# Fitting a minibinder to thioredoxin

How can a small helical protein cover an oily patch while accommodating the charges around it? This site on thioredoxin, from the Terrabacteria group, mixes methionine, proline and phenylalanine with many acidic residues. Burying nonpolar surface is generally favorable, whereas stripping water from a charge is costly.

Target sequence: MDLKNIENSNINLILEKNKVIILEFYTAWCPTCKMVAMALEEFEENHPEVFVLQVNADEFKDIANIYKVRTAPTILFIYHSNIYESHQGFIDVEELEEIINRIPKE

Starting binder, 90 residues: GDDEEEEEKLKFYRKIIPIIRKAIKRFRSKRLRRMYIFFIERYLEKIEDPEELKDFITFLLEQLLKHFRKEKSDEEIIEILRDLLDILDQ

The predicted pose of the binder on its target:
């Protein structure tokens, strides 16, 4: 889901309602970001417990600054509203699963 | 000629796409195969800028090597490379 399509761009509500979030920051002219988007689509099919949120870093510069995002793509793995792990650059579906599987299952 | 040179580069890079597709089919993971094939079909085959296509091909070759080194013995990798070279000679 893209933050631009969420009412009032309310990222705080998403953080409150979801235990496990993948937050992906992208830019418009980013071929690697396109590949990450496809990896996230594949990942989501088998992971309904994980909320995938995509954020255009140029449209939401304030949010990108809060998370200290300096490059695209940047993928943040969030557990209970805190960053569990940060990944810069391309990530495929197997790498997404490896990281998610390391997150505690409470 | 810039136009003729760009068309020849594009033709060459497009000949590499089916080779990459065949190599991706050798991944053990069905989900990796699906992800990379989807990218090729939805995006890569539609690229008309030869430098953009070259960059993606280079990136995909790097991903192929990364996963082959995880999944396959040196002998298996050599066999795959030999098969792919045969395709280029056609």
């Amino acid at each position: 889901m893209d933050l631009k399509n969420i009412e009032n761009s309310n990222i705080n509500l998403i953080l409150e309602k979801n235990k496990v979030i993948i937050l992906e920051f992208y830019t418009a002219w980013c071929p690697t970001c396109k590949m990450v988007a496809m990896a996230l689509e594949e990942f989501e099919e088998n992971h309904p417990e994980v909320f995938v949120l995509q954020v255009n870093a140029d449209e939401f510069k304030d949010i990108a600054n809060i998370y200290k995002v300096r490059t695209a793509p940047t993928i943040l793995f969030i557990y209970h509203s805190n960053i569990y792990e940060s990944h810069q650059g391309f990530i495929d579906v197997e790498e997404l699963e490896e990281i998610i599987n390391r997150i505690p299952k409470e | 000629g810039d136009d003729e040179e760009e068309e020849e580069k594009l033709k060459f890079y497009r000949k590499i796409i089916p080779i990459i597709r065949k190599a991706i089919k050798r991944f053990r993971s069905k989900r990796l195969r699906r992800m990379y094939i989807f990218f090729i079909e939805r995006y890569l085959e539609k690229i008309e800028d030869p430098e953009e296509l070259k960059d993606f091909i280079t990136f995909l070759l790097e991903q192929l090597l990364k996963h082959f080194r995880k999944e396959k013995s040196d002998e298996e990798i050599i066999e795959i490379l030999r098969d792919l070279l045969d395709i280029l000679d056609q």

All structures and binding effects here come from computation, and none from laboratory measurement. Each round tests one swap in the binder against the parent, the best design so far.

## Round 1: F38K

Problem: Binder Phe38, on helix 2, has no assignable contacts because the starting design lacks a reliable bound model. True or false: F38K weakens predicted binding.

Solution: False, predicted binding strengthens, and the swap is kept. Lys38 rests against target Met38 and forms salt bridges with target Glu41 and Glu42. Lysine probably suits this boundary because its hydrocarbon stem can meet methionine while its charged tip reaches the acids.

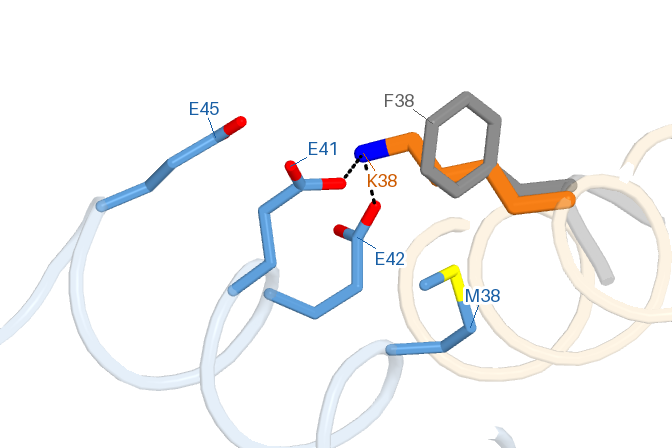
F38K beside target Met38, Glu41, Glu42 and Glu45, with the old side chain gray, the new one orange and target residues blue. Each close-up shows one of several predicted models, with close polar atoms joined by dashes; the text follows the consensus of the predictions, so the two can differ.

## Round 2: F39K

Problem: Binder Phe39, next along helix 2, lies against target Lys34, Met35 and Met38. Is F39K predicted to gain affinity?

Solution: No, predicted affinity falls sharply, and the parent stays. The variant has no dependable placement on the target. A likely cause is that the swap puts a positive charge among methionines and beside another lysine.

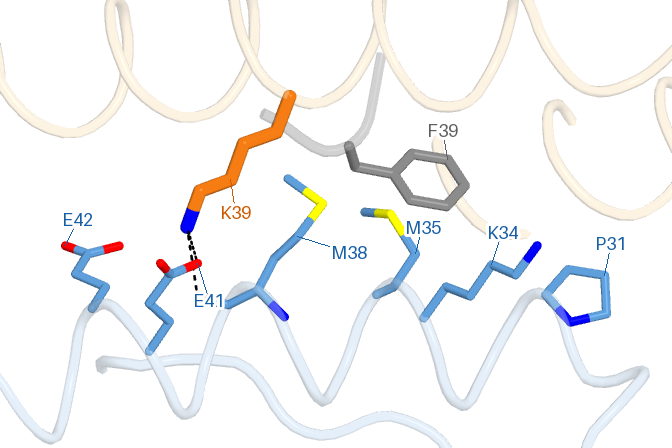
F39K with target Pro31, Lys34, Met35, Met38, Glu41 and Glu42.

## Round 3: F39M

Problem: Binder Phe39 still touches target Lys34, Met35 and Met38. Should we expect F39M to keep, gain or lose binding?

Solution: It is expected to gain binding, and it becomes the parent. Met39 retains target Met35 and Met38, trading Lys34 for Phe90. Nearby, binder Tyr36 gains a hydrogen bond to target Asp92, binder Tyr43 meets target Met35, and the binder's own Met35 meets target Glu42. A flexible nonpolar chain may let the helix settle better than a rigid ring does.

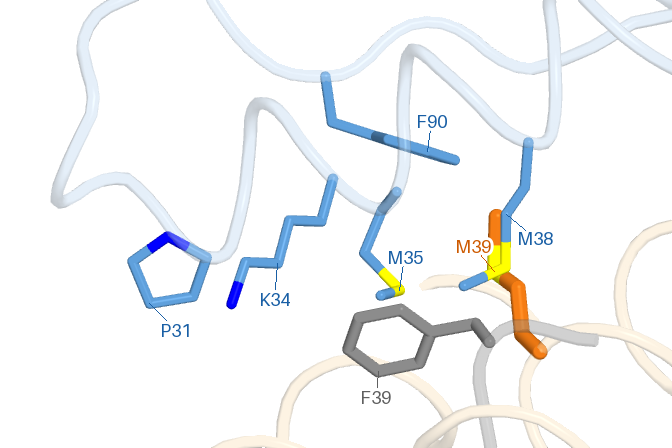
F39M with target Pro31, Lys34, Met35, Met38 and Phe90.

## Round 4: Q63A

Problem: Binder Gln63, on helix 3, leans on target Phe90. True or false: Q63A makes a weaker binder in the model.

Solution: True, modelled binding weakens, so Gln63 stays. Alanine makes no lasting target contact, and the hydrogen bond from binder Tyr36 to target Asp92 disappears. Binder Glu71 also leaves the like-charged target Glu94, but any relief apparently fails to offset the shorter reach.

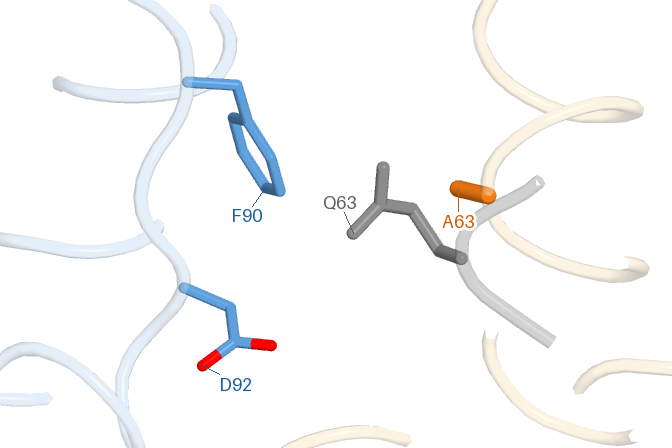
Q63A with target Phe90 and Asp92.

## Round 5: L32M

Problem: Binder Leu32, on helix 2, sits against target Asp92 and Glu94. Does L32M raise computed affinity?

Solution: No, it lowers computed affinity and is dropped. Met32 keeps those partners and adds target Val93, while binder Arg42 reaches target Met38. However, binder Tyr36 loses target Phe90 and its hydrogen bond to Asp92, and binder Tyr43 loses target Met35. The local gain seems to cost more useful contacts along the helix.

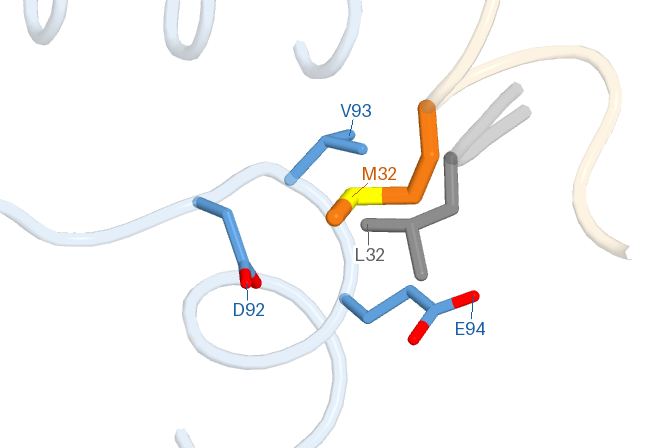
L32M with target Asp92, Val93 and Glu94.

## Round 6: F59V

Problem: Binder Phe59, on helix 3, contacts target Phe90. Is the F59V variant expected to keep, gain or lose binding?

Solution: A gain is predicted, and the swap is carried forward. Val59 touches both target Met35 and Phe90. Binder Arg42, Glu52 and Leu60 pick up target Met38, Pro31 and Met35, respectively, although binder Tyr43 slips off target Met35. The smaller side chain plausibly lets its neighbors approach the target.

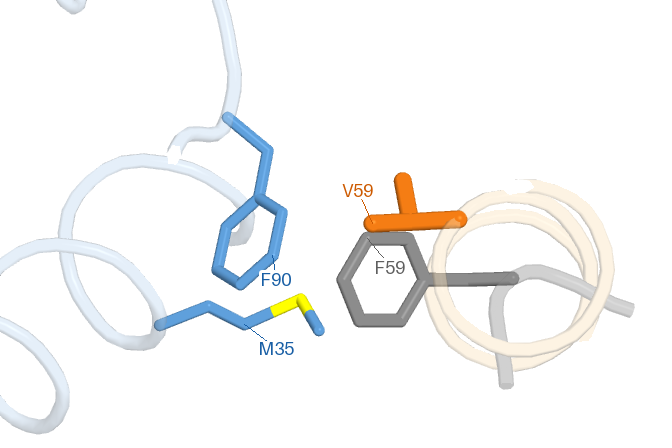
F59V with target Met35 and Phe90.

## Round 7: F56L

Problem: Binder Phe56, on helix 3, covers target Pro31 and Met35. True or false: F56L loosens predicted binding.

Solution: False, predicted binding tightens, giving a new parent. Leu56 keeps the same partners. Elsewhere, binder Arg31 gains a hydrogen bond to the backbone of target Glu42, binder Met39 reaches target Ala39, and binder Tyr43 reaches target Pro31. Trimming bulk while staying nonpolar may improve how helix 2 sits.

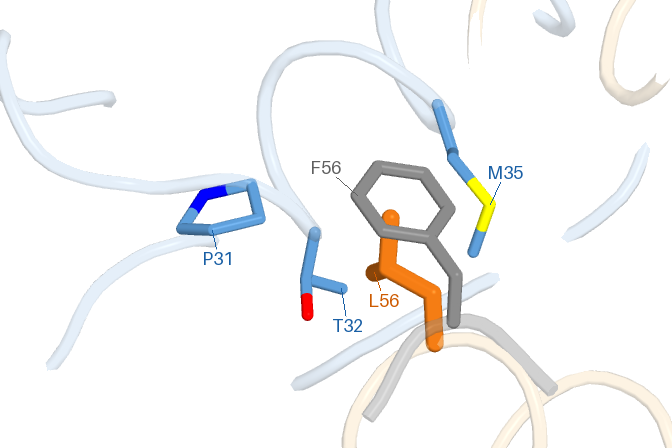
F56L with target Pro31, Thr32 and Met35.

## Round 8: L56Y

Problem: Binder Leu56 now rests on target Pro31 and Met35. Is L56Y a gain-of-affinity swap in the model?

Solution: No, modelled affinity drops steeply, and Leu56 stays. Tyr56 touches the same residues, and binder Ser29 gains a hydrogen bond to target Glu94. Yet binder Met39 loses target Ala39, and binder Tyr43 loses target Pro31 and Met35. The ring probably disturbs neighboring packing, and its hydroxyl may be an added burden in nonpolar surroundings.

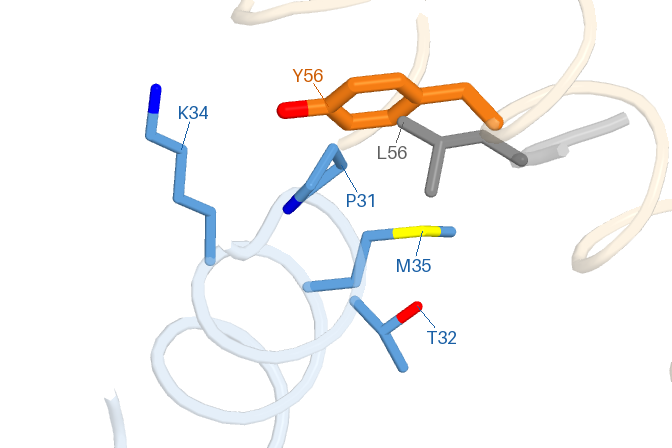
L56Y with target Pro31, Thr32, Lys34 and Met35.

## Round 9: M39F

Problem: Binder Met39 nestles among target Met35, Met38, Ala39 and Phe90. What is the forecast for M39F: binding kept, gained or lost?

Solution: A large loss is forecast, so Met39 remains. Phenylalanine touches only the methionines. Binder Tyr43 loses target Met35, and binder Gln63 loses its hydrogen bonds to target Asp92 and Glu95. As in round 3, shape appears to matter here as well as oiliness.

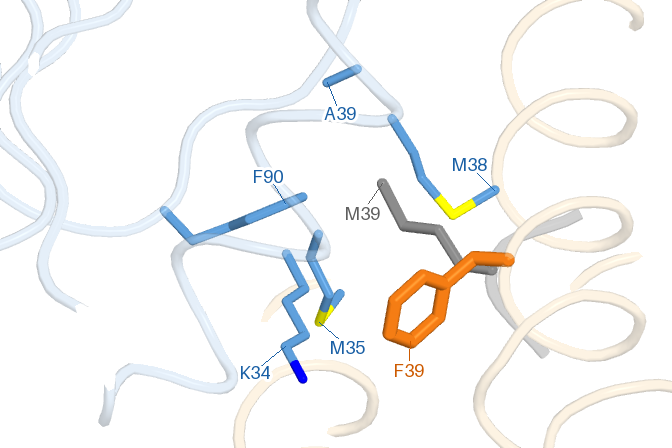
M39F with target Lys34, Met35, Met38, Ala39 and Phe90.

## Round 10: Y43I

Problem: Binder Tyr43, on helix 2, lies across target Pro31, Lys34 and Met35. True or false: Y43I weakens computed binding.

Solution: False; computed binding barely shifts, and the parent stands. Ile43 touches target Lys34, Met35 and Met38, while binder Ile47 takes up target Pro31. Farther away, binder Arg31 rearranges its contacts and binder Arg34 loses a salt bridge to target Glu45. The gains and losses may simply cancel.

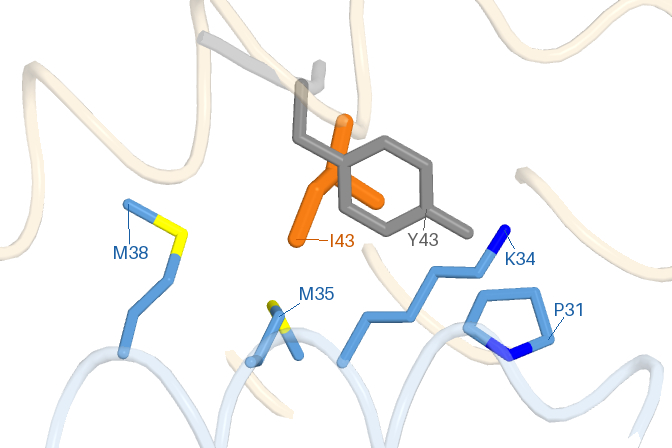
Y43I with target Pro31, Lys34, Met35 and Met38.

## Round 11: M35Q

Problem: The binder's Met35, on helix 2, meets target Ala39, Glu42, Asp92 and Val93. Does M35Q improve predicted affinity?

Solution: No, predicted affinity is essentially unchanged, and the swap is set aside. Gln35 keeps target Ala39 and Val93 and forms a hydrogen bond to the latter's backbone. Glutamine is similar in length to methionine, and its new polar contact may repay the packing it gives up.

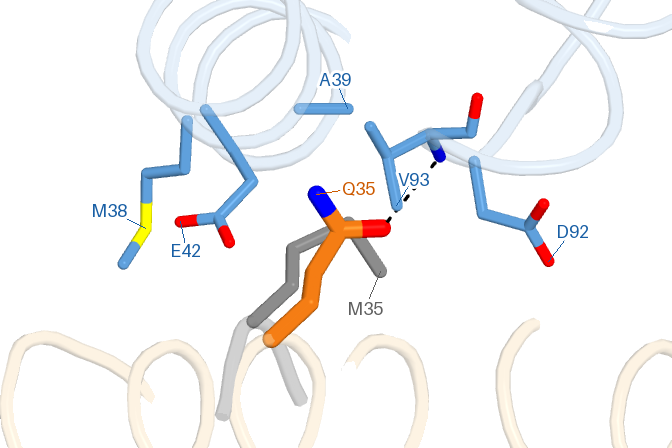
M35Q with target Met38, Ala39, Glu42, Asp92 and Val93.

## Round 12: E51N

Problem: Binder Glu51, on helix 3, has no persistent partner on the target. Would E51N be expected to keep, gain or lose binding?

Solution: It is expected to keep it, and the parent is unchanged. Asn51 finds no regular partner either, which probably explains why removing the charge matters little.

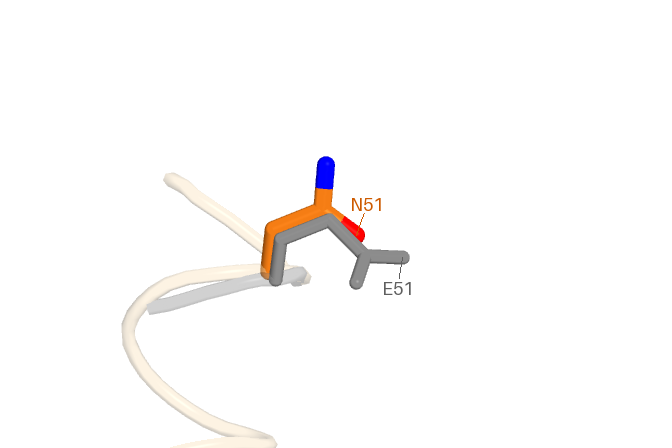
E51N, with no target residue near enough to draw.

## Round 13: D55A

Problem: Binder Asp55, also on helix 3, makes no sustained target contact. True or false: D55A reduces modelled binding.

Solution: False; modelled binding holds about level, and the swap is not adopted. Ala55 likewise stays out of steady contact. Removing an acid outside the interface seems to offer little, even against an acidic target.

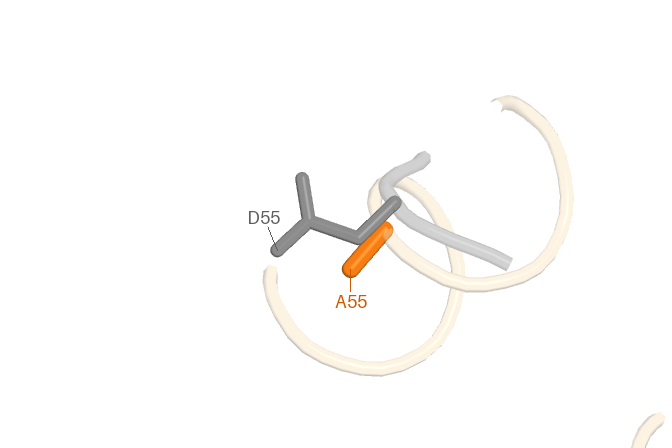
D55A, with no target residue within drawing range.

## Round 14: R31E

Problem: Binder Arg31, on helix 2, touches target Asn46, forms a salt bridge with target Glu97 and hydrogen-bonds to the backbone of target Glu42. Is R31E predicted to increase affinity?

Solution: No, predicted affinity stays about the same, and the parent is retained. Glu31 sits near the like charges of target Glu42 and Glu97, but packs against Glu42 and Val93 and hydrogen-bonds to Asn46. Binder Lys38 also gains a salt bridge to target Glu45. These adjustments may offset the repulsion.

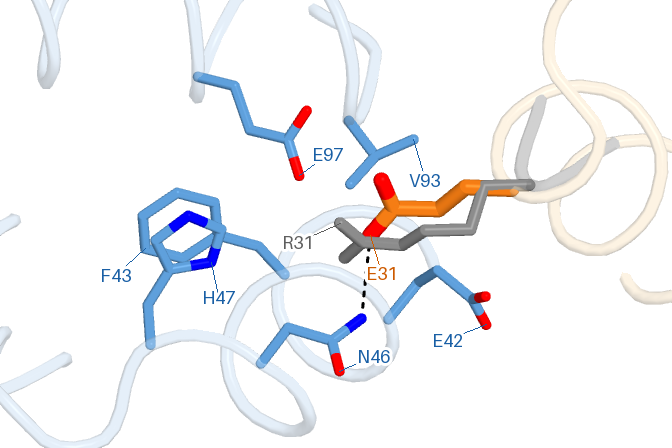
R31E with target Glu42, Phe43, Asn46, His47, Val93 and Glu97.

## Round 15: L56K

Problem: Binder Leu56 contacts target Pro31 and Met35. Is the L56K variant predicted to keep, gain or lose binding?

Solution: A heavy loss is predicted, and leucine stays. No trustworthy bound arrangement emerges, so new contacts cannot be assigned. Lysine would presumably have to shed water against a nonpolar surface that offers no compensating charge.

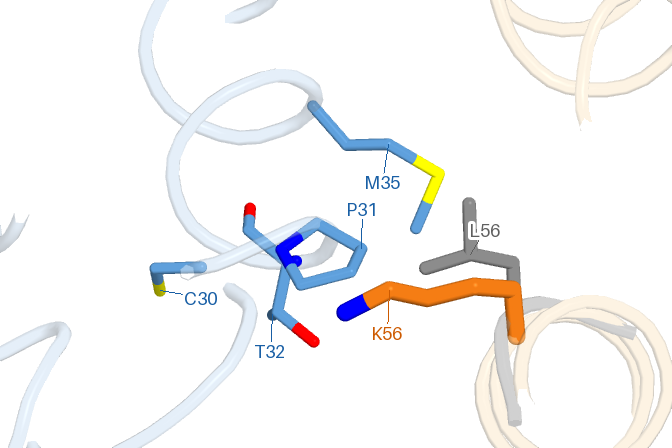
L56K laid onto the parent's pose, with target Cys30, Pro31, Thr32 and Met35.

## Round 16: R31Q

Problem: Binder Arg31 still engages target Glu42, Asn46 and Glu97. True or false: R31Q gives weaker predicted binding.

Solution: False; the prediction hardly moves, and the parent stays. Gln31 lies against target Glu42 and Val93 without arginine's salt bridge or hydrogen bond. Since positive, negative and neutral side chains fare alike, those interactions probably contribute little on balance.

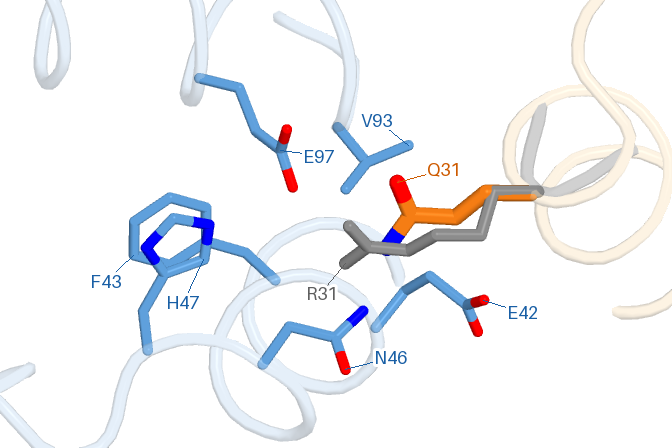
R31Q with target Glu42, Phe43, Asn46, His47, Val93 and Glu97.

## The resulting design

The best design is the parent established in round 7, carrying F38K, F39M, F59V and F56L. It is predicted to bind far better than the start, with a confidently modelled interface.

Final sequence: GDDEEEEEKLKFYRKIIPIIRKAIKRFRSKRLRRMYIKMIERYLEKIEDPEELKDLITVLLEQLLKHFRKEKSDEEIIEILRDLLDILDQ

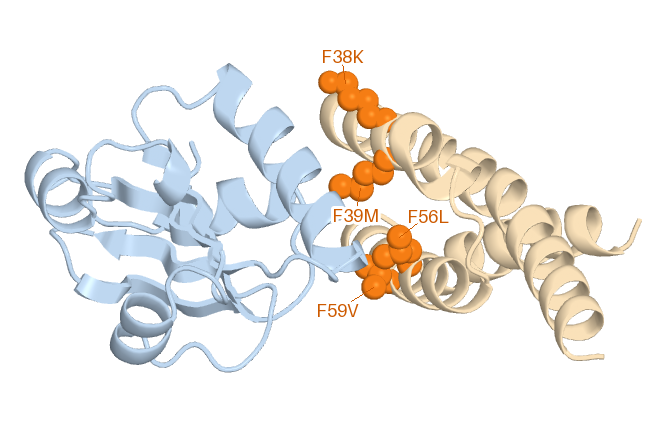
The final complex, with the target pale blue, the binder pale orange and side chains that differ from the start as orange spheres.

## What this target wants from a binder

The predictions favor a nonpolar center on binder helices 2 and 3, covering target Pro31, Met35, Met38, Ala39 and Phe90. Binder Met39, Leu56 and Val59 each do better than phenylalanine, suggesting a preference for flexible or compact side chains at these positions.

Around that center, they favor polar side chains long enough to reach the target's acids. Binder Lys38 pairs with target Glu42, and binder Gln63, which does better than alanine, hydrogen-bonds to target Asp92 and Glu95. The bond from binder Tyr36 to target Asp92 accompanies better outcomes, and binder Arg34, Arg42, Lys66 and Lys70 add salt bridges, though none of these is tested directly. Binder positions 31, 35, 43, 51 and 55 tolerate the swaps tried without improving.

In the binder, the predictions argue against lysine at 39 or 56, aromatic rings at 39, 56 or 59, alanine at 63 and methionine at 32. They favor keeping positive charge at the acidic rim and modest, nonpolar side chains over the methionines.